# Redesigning a nanobody against endoribonuclease YbeY

Target, YbeY from Pseudomonadota: MLRSFQRWLEAIPALRRRKGMSEINILIVDGKSGRDYNRRFRARDYATNVLSFPYEPVAGEASGLLGDLVICAPVVAREAREQGKDPRDHYAHLAIHGALHLLGHDHEDDAEAERMEALERRILAGFGIADPYRGAEG

Starting nanobody: QVQLQESGGGLVQAGGSLRLSCAASGYSLRFYMMGWYRQAPGKEREFVAAINRLGSTYYADSVKGRFTISRDNAKNTVYLQMNSLKPEDTAVYYCAASRGSYSPKIYWGQGTQVTVSS

The predicted pose of the binder on its target:
């Protein structure tokens, strides 16, 4: 699992350019913990698939840490089943999606959201993973 | 920013059903995680249901099996089907939109009153 996350994240162009000087922590949690994280830090009382927590360096600190991804394993499994996809492919999508948020990608408007989705599709296609947004139009 | 308008509220007897709608303007809902929250008099606003951009759904324990959230991205609309209504469901229901689970920003509608009589 850890080597897979490394492979997926290293396919992101901004991380490749940093030659391993960047760090992302990945926590895999159960449903109770995932709900607790989402309630405590996002005021949403349910377990969601992935949460991104950007790291803000203290003044004067030199750090390659970008932040944390908290991935809720039961939610990933349920969503993969509902979407008819391999759970491994769903983990890849969520890891790449979460990492792009830690890198400052934003979807505050539709154009930015479209660009971010397009980047996710391109990276996932490099791993032979089908477009996760194909059915989102309707 | 996205603007949300709820409709479909009203008075219904216990055991009855209502369907709430939330129409969005200004932005395409397909990029939003959508949800419903409710607030009874003298209580805090509480989570009811959510649906993410890929169609996965989440429910508060108190409404599981009775309420169904759905979305129609082509109509830029989110729905809440409420069945087997109880007096405890009486509240103002708010449509909510957010860009993702990492963001604390939630955009709210104006609310629609649901009153369930015993």
């Amino acid at each position: 699992m850890l080597r897979s996350f490394q492979r997926w994240l290293e396919a992101i162009p901004a991380l490749r350019r940093r030659k391993g000087m960047s760090e992302i922590n990945i926590l895999i949690v159960d449903g109770k913990s995932g709900r607790d994280y989402n309630r405590r830090f996002r005021a949403r009382d349910y377990a969601t698939n992935v949460l991104s927590f950007p790291y803000e360096p203290v003044a004067g600190e030199a750090s390659g840490l970008l932040g944390d991804l908290v991935i809720c394993a039961p939610v990933v499994a349920r969503e993969a089943r509902e979407q008819g996809k391999d759970p491994r492919d769903h983990y890849a999508h969520l890891a790449i999606h979460g990492a792009l948020h830690l890198l400052g990608h934003d979807h505050e408007d539709d154009a930015e959201a479209e660009r971010m989705e397009a980047l996710e599709r391109r990276i996932l296609a490099g791993f032979g993973i089908a477009d996760p947004y194909r059915g989102a139009e309707g | 920013q996205v603007q949300l308008q709820e409709s479909g509220g009203g008075l219904v007897q216990a055991g009855g059903s209502l369907r709430l709608s939330c129409a969005a303007s200004g932005y395409s809902l397909r990029f939003y995680m959508m949800g419903w929250y409710r607030q009874a008099p003298g209580k805090e606003r509480e989570f009811v249901a959510a649906i993410n951009r890929l169609g996965s759904t989440y429910y508060a324990d108190s409404v599981k099996g009775r309420f169904t959230i759905s979305r129609d991205n082509a109509k830029n609309t989110v729905y809440l089907q409420m069945n087997s209504l109880k007096p405890e469901d009486t509240a103002v229901y708010y449509c909510a939109a957010s860009r993702g689970s990492y963001s604390p920003k939630i955009y709210w509608g104006q609310g629609t009153q649901v009153t369930v009589s015993s």

The nanobody begins with CDR1 against an acidic stretch of YbeY that includes Asp110, Glu114 and Glu117. CDR2 lies over the target's Tyr46, Glu79 and Tyr133, while CDR3 reaches Arg42, Arg44 and His107.

All structures and outcomes here are computed, with no experiment behind them. Each design is compared with the template, the best sequence so far. Swapped residues belong to the nanobody, and the partners they touch belong to YbeY. Numbering is sequential along each chain, with no antibody scheme.

## Ser28 to Tyr, Arg99 to His

Ser28 in CDR1 makes a backbone hydrogen bond to Asp110. Arg99 in CDR3 forms a salt bridge with that aspartate and lies along His107, Glu108 and Asp109.

Predicted affinity falls sharply, and no reliable pose emerges. Histidine is shorter than arginine and mostly uncharged, probably a poor match for this acidic loop, though either swap could be responsible.

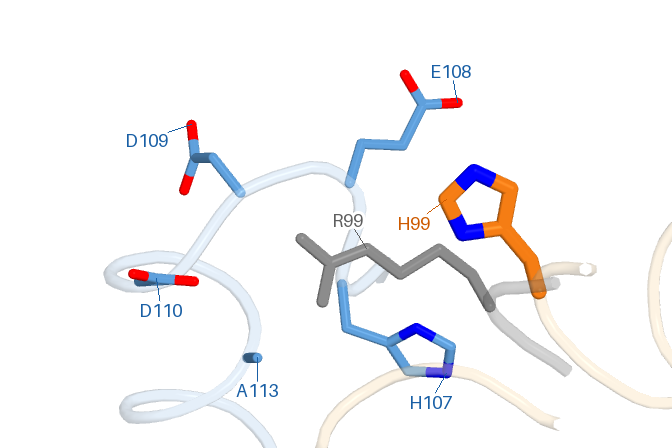
Arg99 to His near the target's His107 to Asp110, with the old side chain gray, the new one orange and target residues blue. Throughout, dashed lines are the polar contacts of just the one model drawn; the description keeps to bonds found in a majority of the models.

## Arg53 to Tyr

Arg53 in CDR2 pairs with Glu117 and both hydrogen-bonds to and rests against Tyr133.

This variant is predicted to bind worse, and its placement is uncertain. Tyrosine cannot supply the positive charge, which may explain the loss.

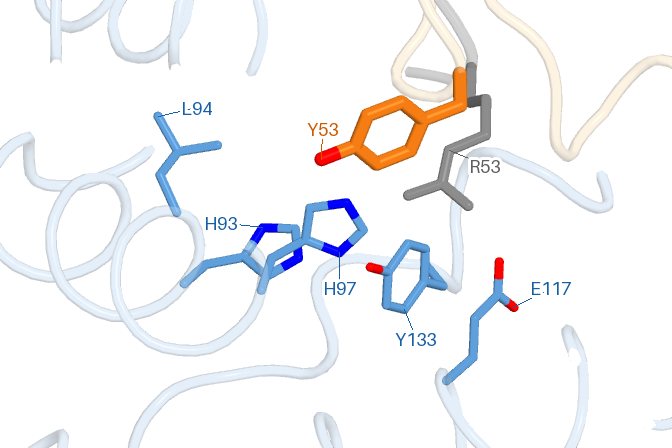
Arg53 to Tyr near the target's His97, Glu117 and Tyr133.

## Tyr58 to Ser

Tyr58 in CDR2 leans on Tyr46 and Ala47 and hydrogen-bonds to Glu79.

The swap is predicted to harm binding, and the model finds no convincing pose. Serine keeps a hydroxyl but probably lacks the reach and surface to do both jobs.

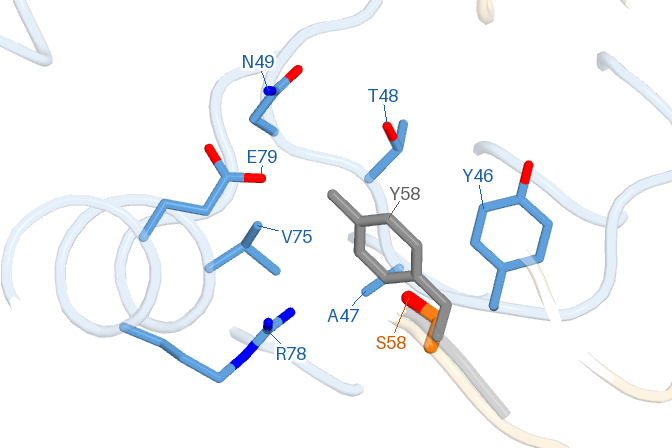
Tyr58 to Ser near the target's Tyr46, Ala47 and Glu79.

## Tyr102 to Asn, Ile106 to Asp

In CDR3, Tyr102 touches Ser52, His101 and His107, with a backbone hydrogen bond to Arg42. Ile106 rests on Arg44.

These swaps should leave the nanobody a stronger binder, and they become the template. Asn102 keeps the Arg42 bond, touches Leu51 and hydrogen-bonds to Ser52's backbone. The nanobody's Asp106 forms a salt bridge with Arg44. That charge pairing is a plausible source of the gain, but neither swap is tested alone.

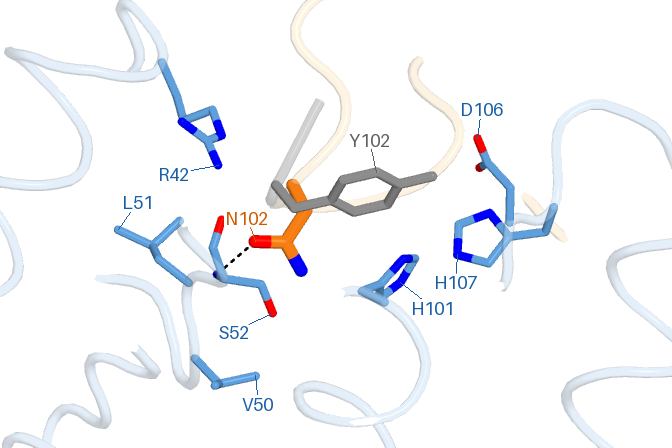
Tyr102 to Asn near the target's Arg42, Leu51 and Ser52.

## Tyr58 to Ser, Asp106 to Gly

Tyr58 links Tyr46 and Glu79, while the nanobody's Asp106 pairs with Arg44.

Computed affinity drops steeply, with no dependable pose. Ser58 was already unfavorable alone, and giving up the salt bridge probably adds to the damage.

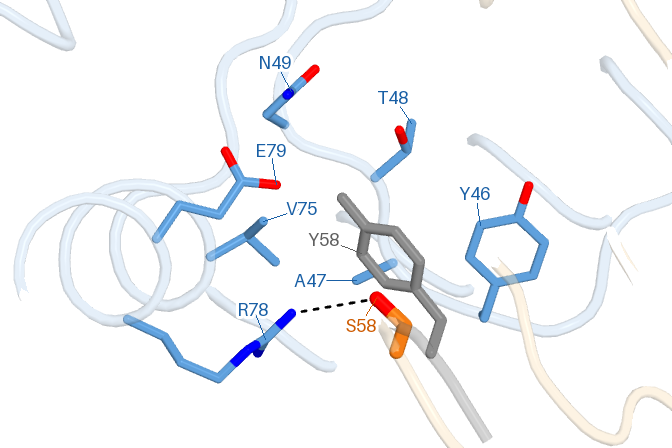
Tyr58 to Ser near the target's Tyr46, Val75 and Glu79.

## Tyr27 to Arg, Ser98 to Asp

Tyr27 in CDR1 only grazes Asp110. Ser98 in CDR3 hydrogen-bonds to Arg44.

The modelled interface binds better, so both swaps carry forward. Arg27 hydrogen-bonds to Glu108's backbone and lies against Asp109, while Asp98 forms salt bridges with Arg42 and Arg44. The framework's Tyr37 also engages Arg44, although the nanobody's Ser101 loses several contacts. Each new charge faces an oppositely charged patch, which likely explains the joint benefit.

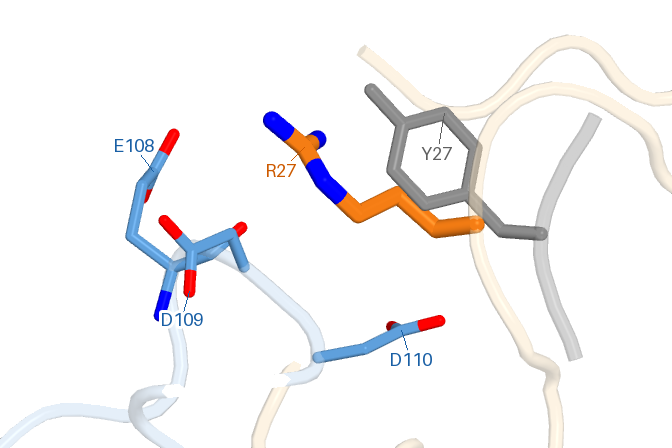
Tyr27 to Arg near the target's Glu108, Asp109 and Asp110.

## Arg27 to Thr, Tyr58 to Leu

Arg27 holds Glu108 and Asp109, and Tyr58 spans Tyr46 and Glu79.

The pair is predicted to be highly detrimental. Thr27 merely brushes Asp110, and the nanobody's Ser28 loses its backbone bond there. Leu58 still touches Tyr46 but cannot hydrogen-bond to Glu79. Lost polar contacts at both sites probably contribute.

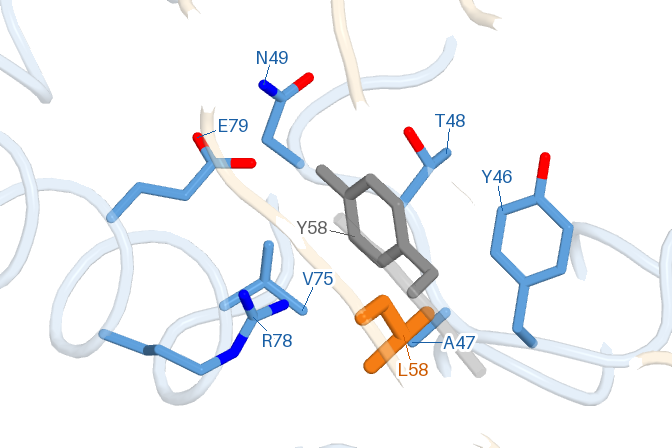
Tyr58 to Leu near the target's Tyr46 and Glu79.

## Met33 to Asp, Asn102 to Tyr

Met33 in CDR1 rests on Tyr46, and Asn102 now sits against Phe53.

The nanobody is expected to bind more strongly, and this becomes the template. The restored Tyr102 covers Ser52, Phe53 and Pro54, while Asp33 has no lasting contact. The broader packing may help, but the earlier move away from Tyr102 also came in an improved design, so credit remains uncertain.

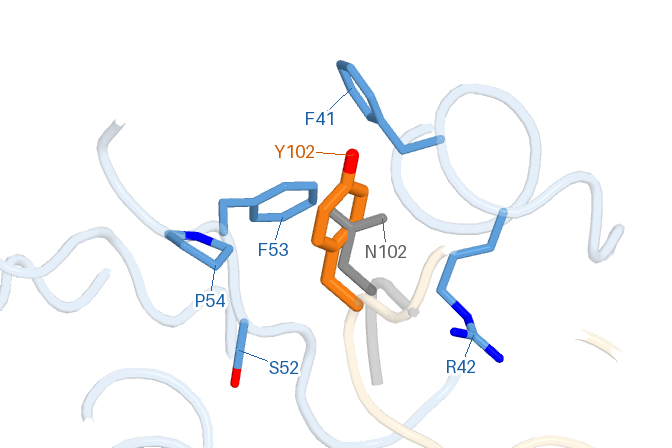
Asn102 to Tyr near the target's Ser52, Phe53 and Pro54.

## Arg27 to Tyr, Tyr102 to Phe

Arg27 bonds to Glu108's backbone, and Tyr102 lies along Ser52 to Pro54.

Predicted affinity holds about level, and the template stays. Tyr27 rests on Glu108 and Asp109, and the neighboring Ser28 gains a hydrogen bond to Asp110. Phe102 touches Ser52, Pro54 and His101, suggesting that the hydroxyl is dispensable here.

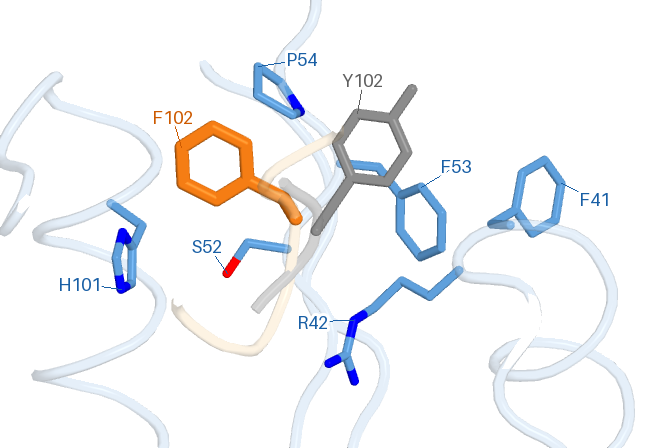
Tyr102 to Phe near the target's Ser52, Pro54 and His101.

## Ser56 to Tyr, Tyr107 to Gln

Ser56 in CDR2 sits against Glu79. Tyr107 in CDR3 has no persistent partner.

This variant is computed to bind far worse. Tyr56 reaches Gln83 and His90 as well as Glu79, and Gln107 stays out of contact. However, the nanobody's Asn52 loses its bond to Glu79, and its Arg99 loses a salt bridge to the target's Asp106. The bulky ring may disturb CDR2, though Gln107 could also matter.

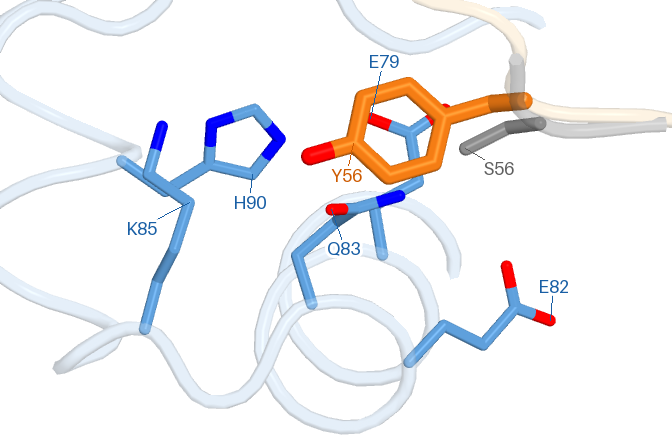
Ser56 to Tyr near the target's Glu79, Gln83 and His90.

## Arg27 to Tyr, Ser101 to Gly

Arg27 contacts Glu108 and Asp109. Ser101 in CDR3 touches the target's His101 and makes a backbone bond to Arg42.

The combination is predicted to be roughly neutral and is not kept. Tyr27 lies on Asp109 and Asp110, and Ser28 again gains its bond. Gly101 only skims Arg42, Leu51 and Ser52, hinting that serine contributes little.

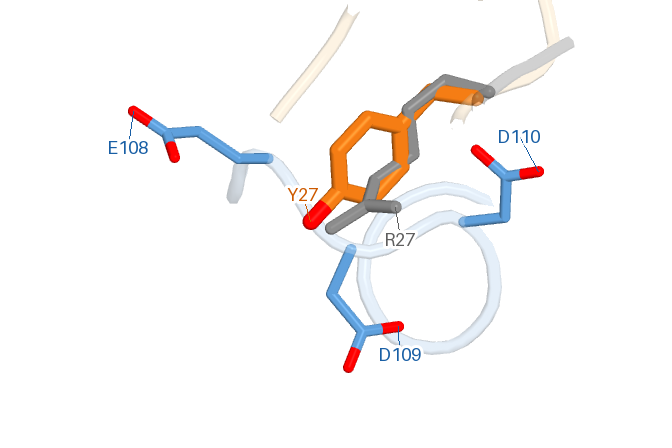
Arg27 to Tyr near the target's Glu108, Asp109 and Asp110.

## Arg27 to Tyr, Tyr58 to Asp

Arg27 sits at Glu108 and Asp109. Tyr58 touches Tyr46 and Arg78 and bonds to Glu79.

These swaps should make a weaker binder. Tyr27 stays against the same two residues. Asp58 keeps Tyr46 and gains a salt bridge with Arg78, but loses the Glu79 bond. Since Tyr27 was tolerated in two other pairings, Asp58 is the likelier cause: a salt bridge apparently cannot replace this tyrosine.

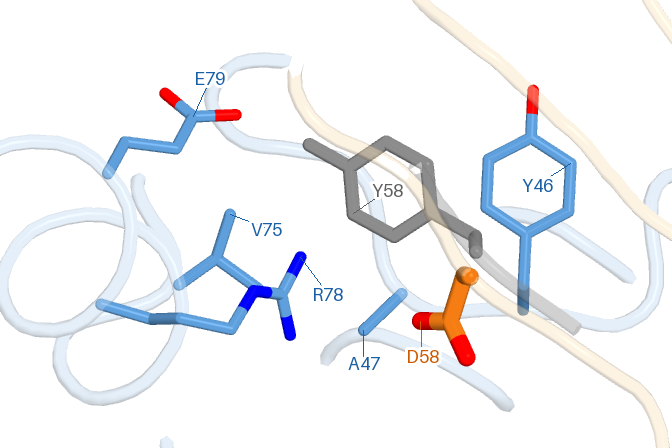
Tyr58 to Asp near the target's Tyr46, Arg78 and Glu79.

## Ser101 to Tyr

Ser101 touches the target's His101 and bonds to Arg42 through its backbone.

Predicted affinity rises, and Tyr101 joins the template. It rests on His101 and hydrogen-bonds to the target's Asp106, while the nanobody's Tyr58 picks up Val75. This swap alone earns the gain, probably because the ring adds surface and carries a hydroxyl beyond serine's reach.

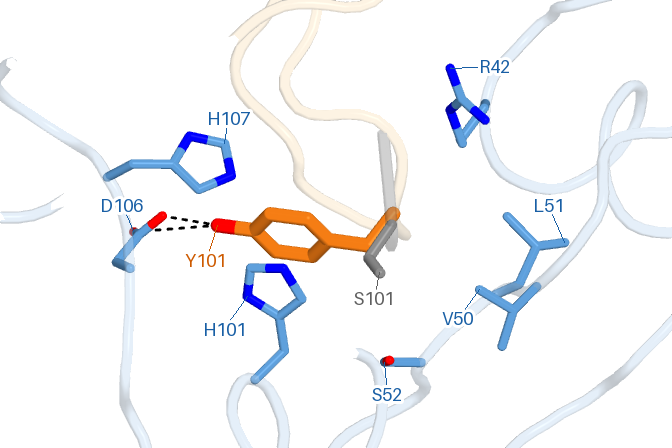
Ser101 to Tyr near the target's Arg42, His101 and Asp106.

## Arg27 to Tyr, Asp33 to Leu

Arg27 contacts Glu108 and Asp109, while Asp33 is only loosely in touch with Arg42 and Thr48.

The modelled interface binds much worse. Tyr27 keeps Asp109, and Leu33 just grazes Arg42 and Tyr46. The contacts do not explain so large a drop, though Tyr27's earlier tolerance points toward Leu33.

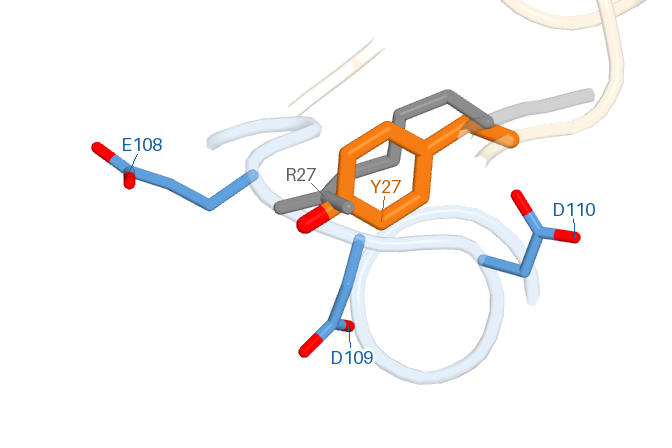
Arg27 to Tyr near the target's Glu108, Asp109 and Asp110.

## Arg27 to Lys, Ser56 to Pro

Arg27 bonds to Glu108's backbone and touches Asp109. Ser56 lies against Glu79.

The prediction is a severe setback for binding. Lys27 keeps the Glu108 bond and Pro56 still touches Glu79, but the nanobody's Asn52 loses its bond to that glutamate, as it did in the Tyr56 design. Proline's rigid backbone may distort CDR2.

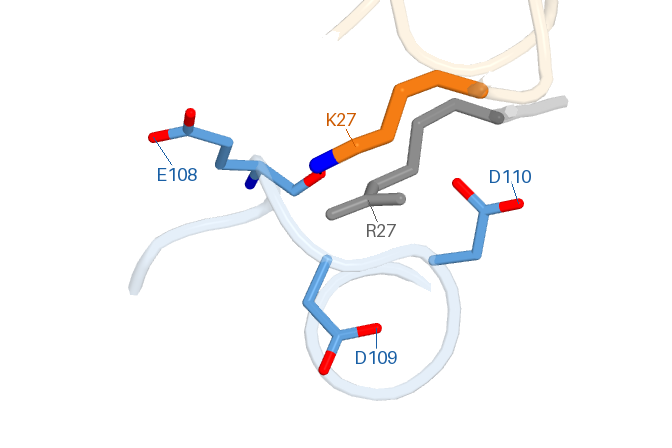
Arg27 to Lys near the target's Glu108, Asp109 and Asp110.

## Arg27 to Tyr, Asp98 to Asn

Arg27 holds Glu108 and Asp109, and Asp98 pairs with both Arg42 and Arg44.

The result is expected to be a weaker binder. Tyr27 rests on Asp109. Asn98 hydrogen-bonds to Arg44, but both salt bridges disappear, and the nanobody's Tyr37 lets go of Arg44. Asparagine is nearly aspartate's shape, so the missing charge is the likely reason.

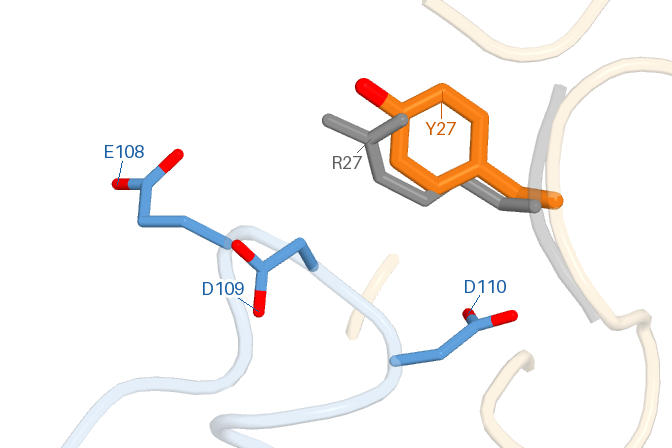
Arg27 to Tyr near the target's Glu108, Asp109 and Asp110.

## Ala50 to Gly, Arg99 to Glu

Ala50 in CDR2 touches Tyr46. Arg99 pairs with the target's Asp106 and lies along His107 and Glu108.

Computed affinity falls a long way. Gly50 loses contact, Glu99 scarcely meets His107, and the nanobody's Tyr101 loses its bond to the target's Asp106. The acidic loop probably repels glutamate, although the lost methyl at position 50 may also count.

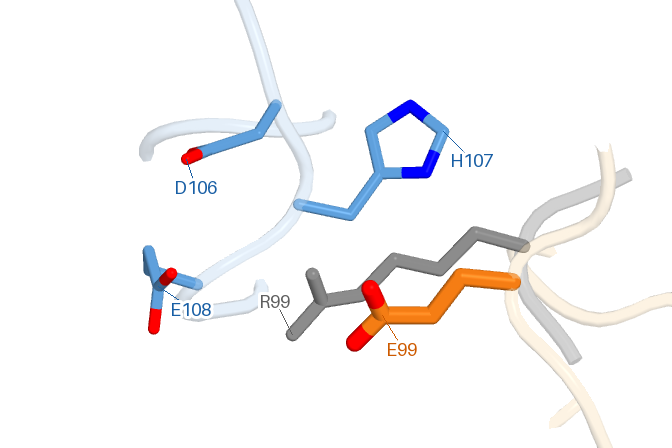
Arg99 to Glu near the target's Asp106, His107 and Glu108.

## Arg27 to Tyr, Tyr101 to Ser

Arg27 contacts Glu108 and Asp109. Tyr101 rests on the target's His101 and bonds to its Asp106.

This variant is predicted to bind worse. Tyr27 keeps both partners. Ser101 touches His101 and makes a backbone bond to Arg42, but no longer reaches the target's Asp106. The loss fits with undoing the earlier single-swap gain.

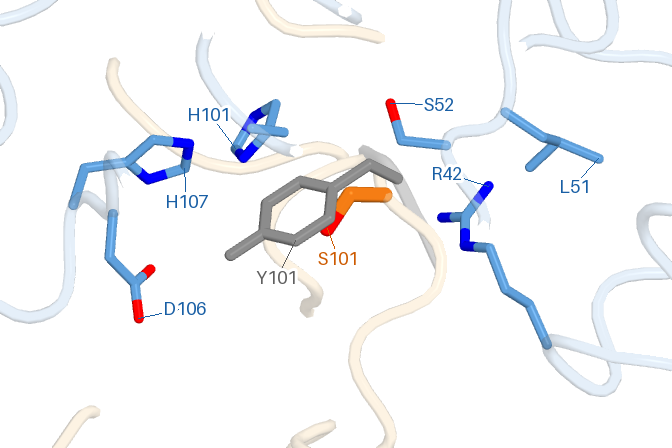
Tyr101 to Ser near the target's Arg42, His101 and Asp106.

## The final design

The best design overall comes from the Ser101 to Tyr swap. It differs from the start by Arg27, Asp33, Asp98, Tyr101 and Asp106, and is predicted to bind far better, with a confidently modelled interface.

Final nanobody: QVQLQESGGGLVQAGGSLRLSCAASGRSLRFYDMGWYRQAPGKEREFVAAINRLGSTYYADSVKGRFTISRDNAKNTVYLQMNSLKPEDTAVYYCAADRGYYSPKDYWGQGTQVTVSS

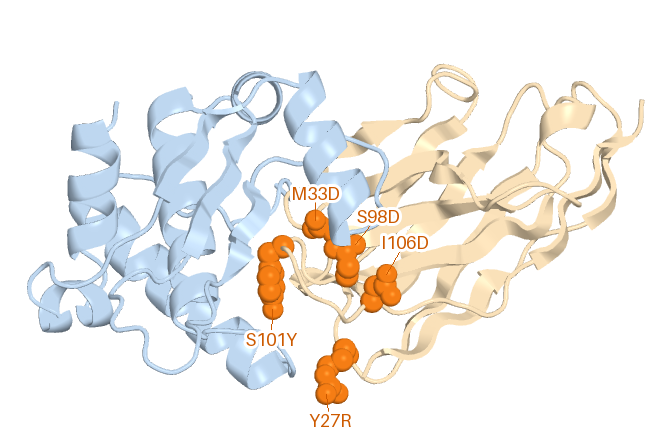
The final complex, with the target pale blue, the nanobody pale orange and side chains that differ from the start as orange spheres.

## What YbeY wants from a binder

The predictions favor charges matched to each patch. The nanobody's Asp98 and Asp106 meet the target's Arg42 and Arg44, while its Arg99 faces the acidic loop beginning at the target's Asp106. Arg30 and Phe31, never varied, cover the target's helix at Glu114 and Glu117. Arg53, which ends up hydrogen-bonded to the target's His97 and Tyr133, is preferred over tyrosine.

They also favor tyrosines that both pack and hydrogen-bond: the nanobody's Tyr58 between the target's Tyr46 and Glu79, and its Tyr101 at the target's His101 and Asp106. Nanobody position 102 appears to accept either tyrosine or phenylalanine, and position 27 arginine or tyrosine.

On the nanobody, the predictions argue against replacing Tyr58 with serine, leucine or aspartate, removing the charges at 98, 99 or 106, placing tyrosine or proline at 56, or putting leucine at 33. Most of these warnings come from paired swaps, so they are less certain than the single-swap results at 53, 58 and 101.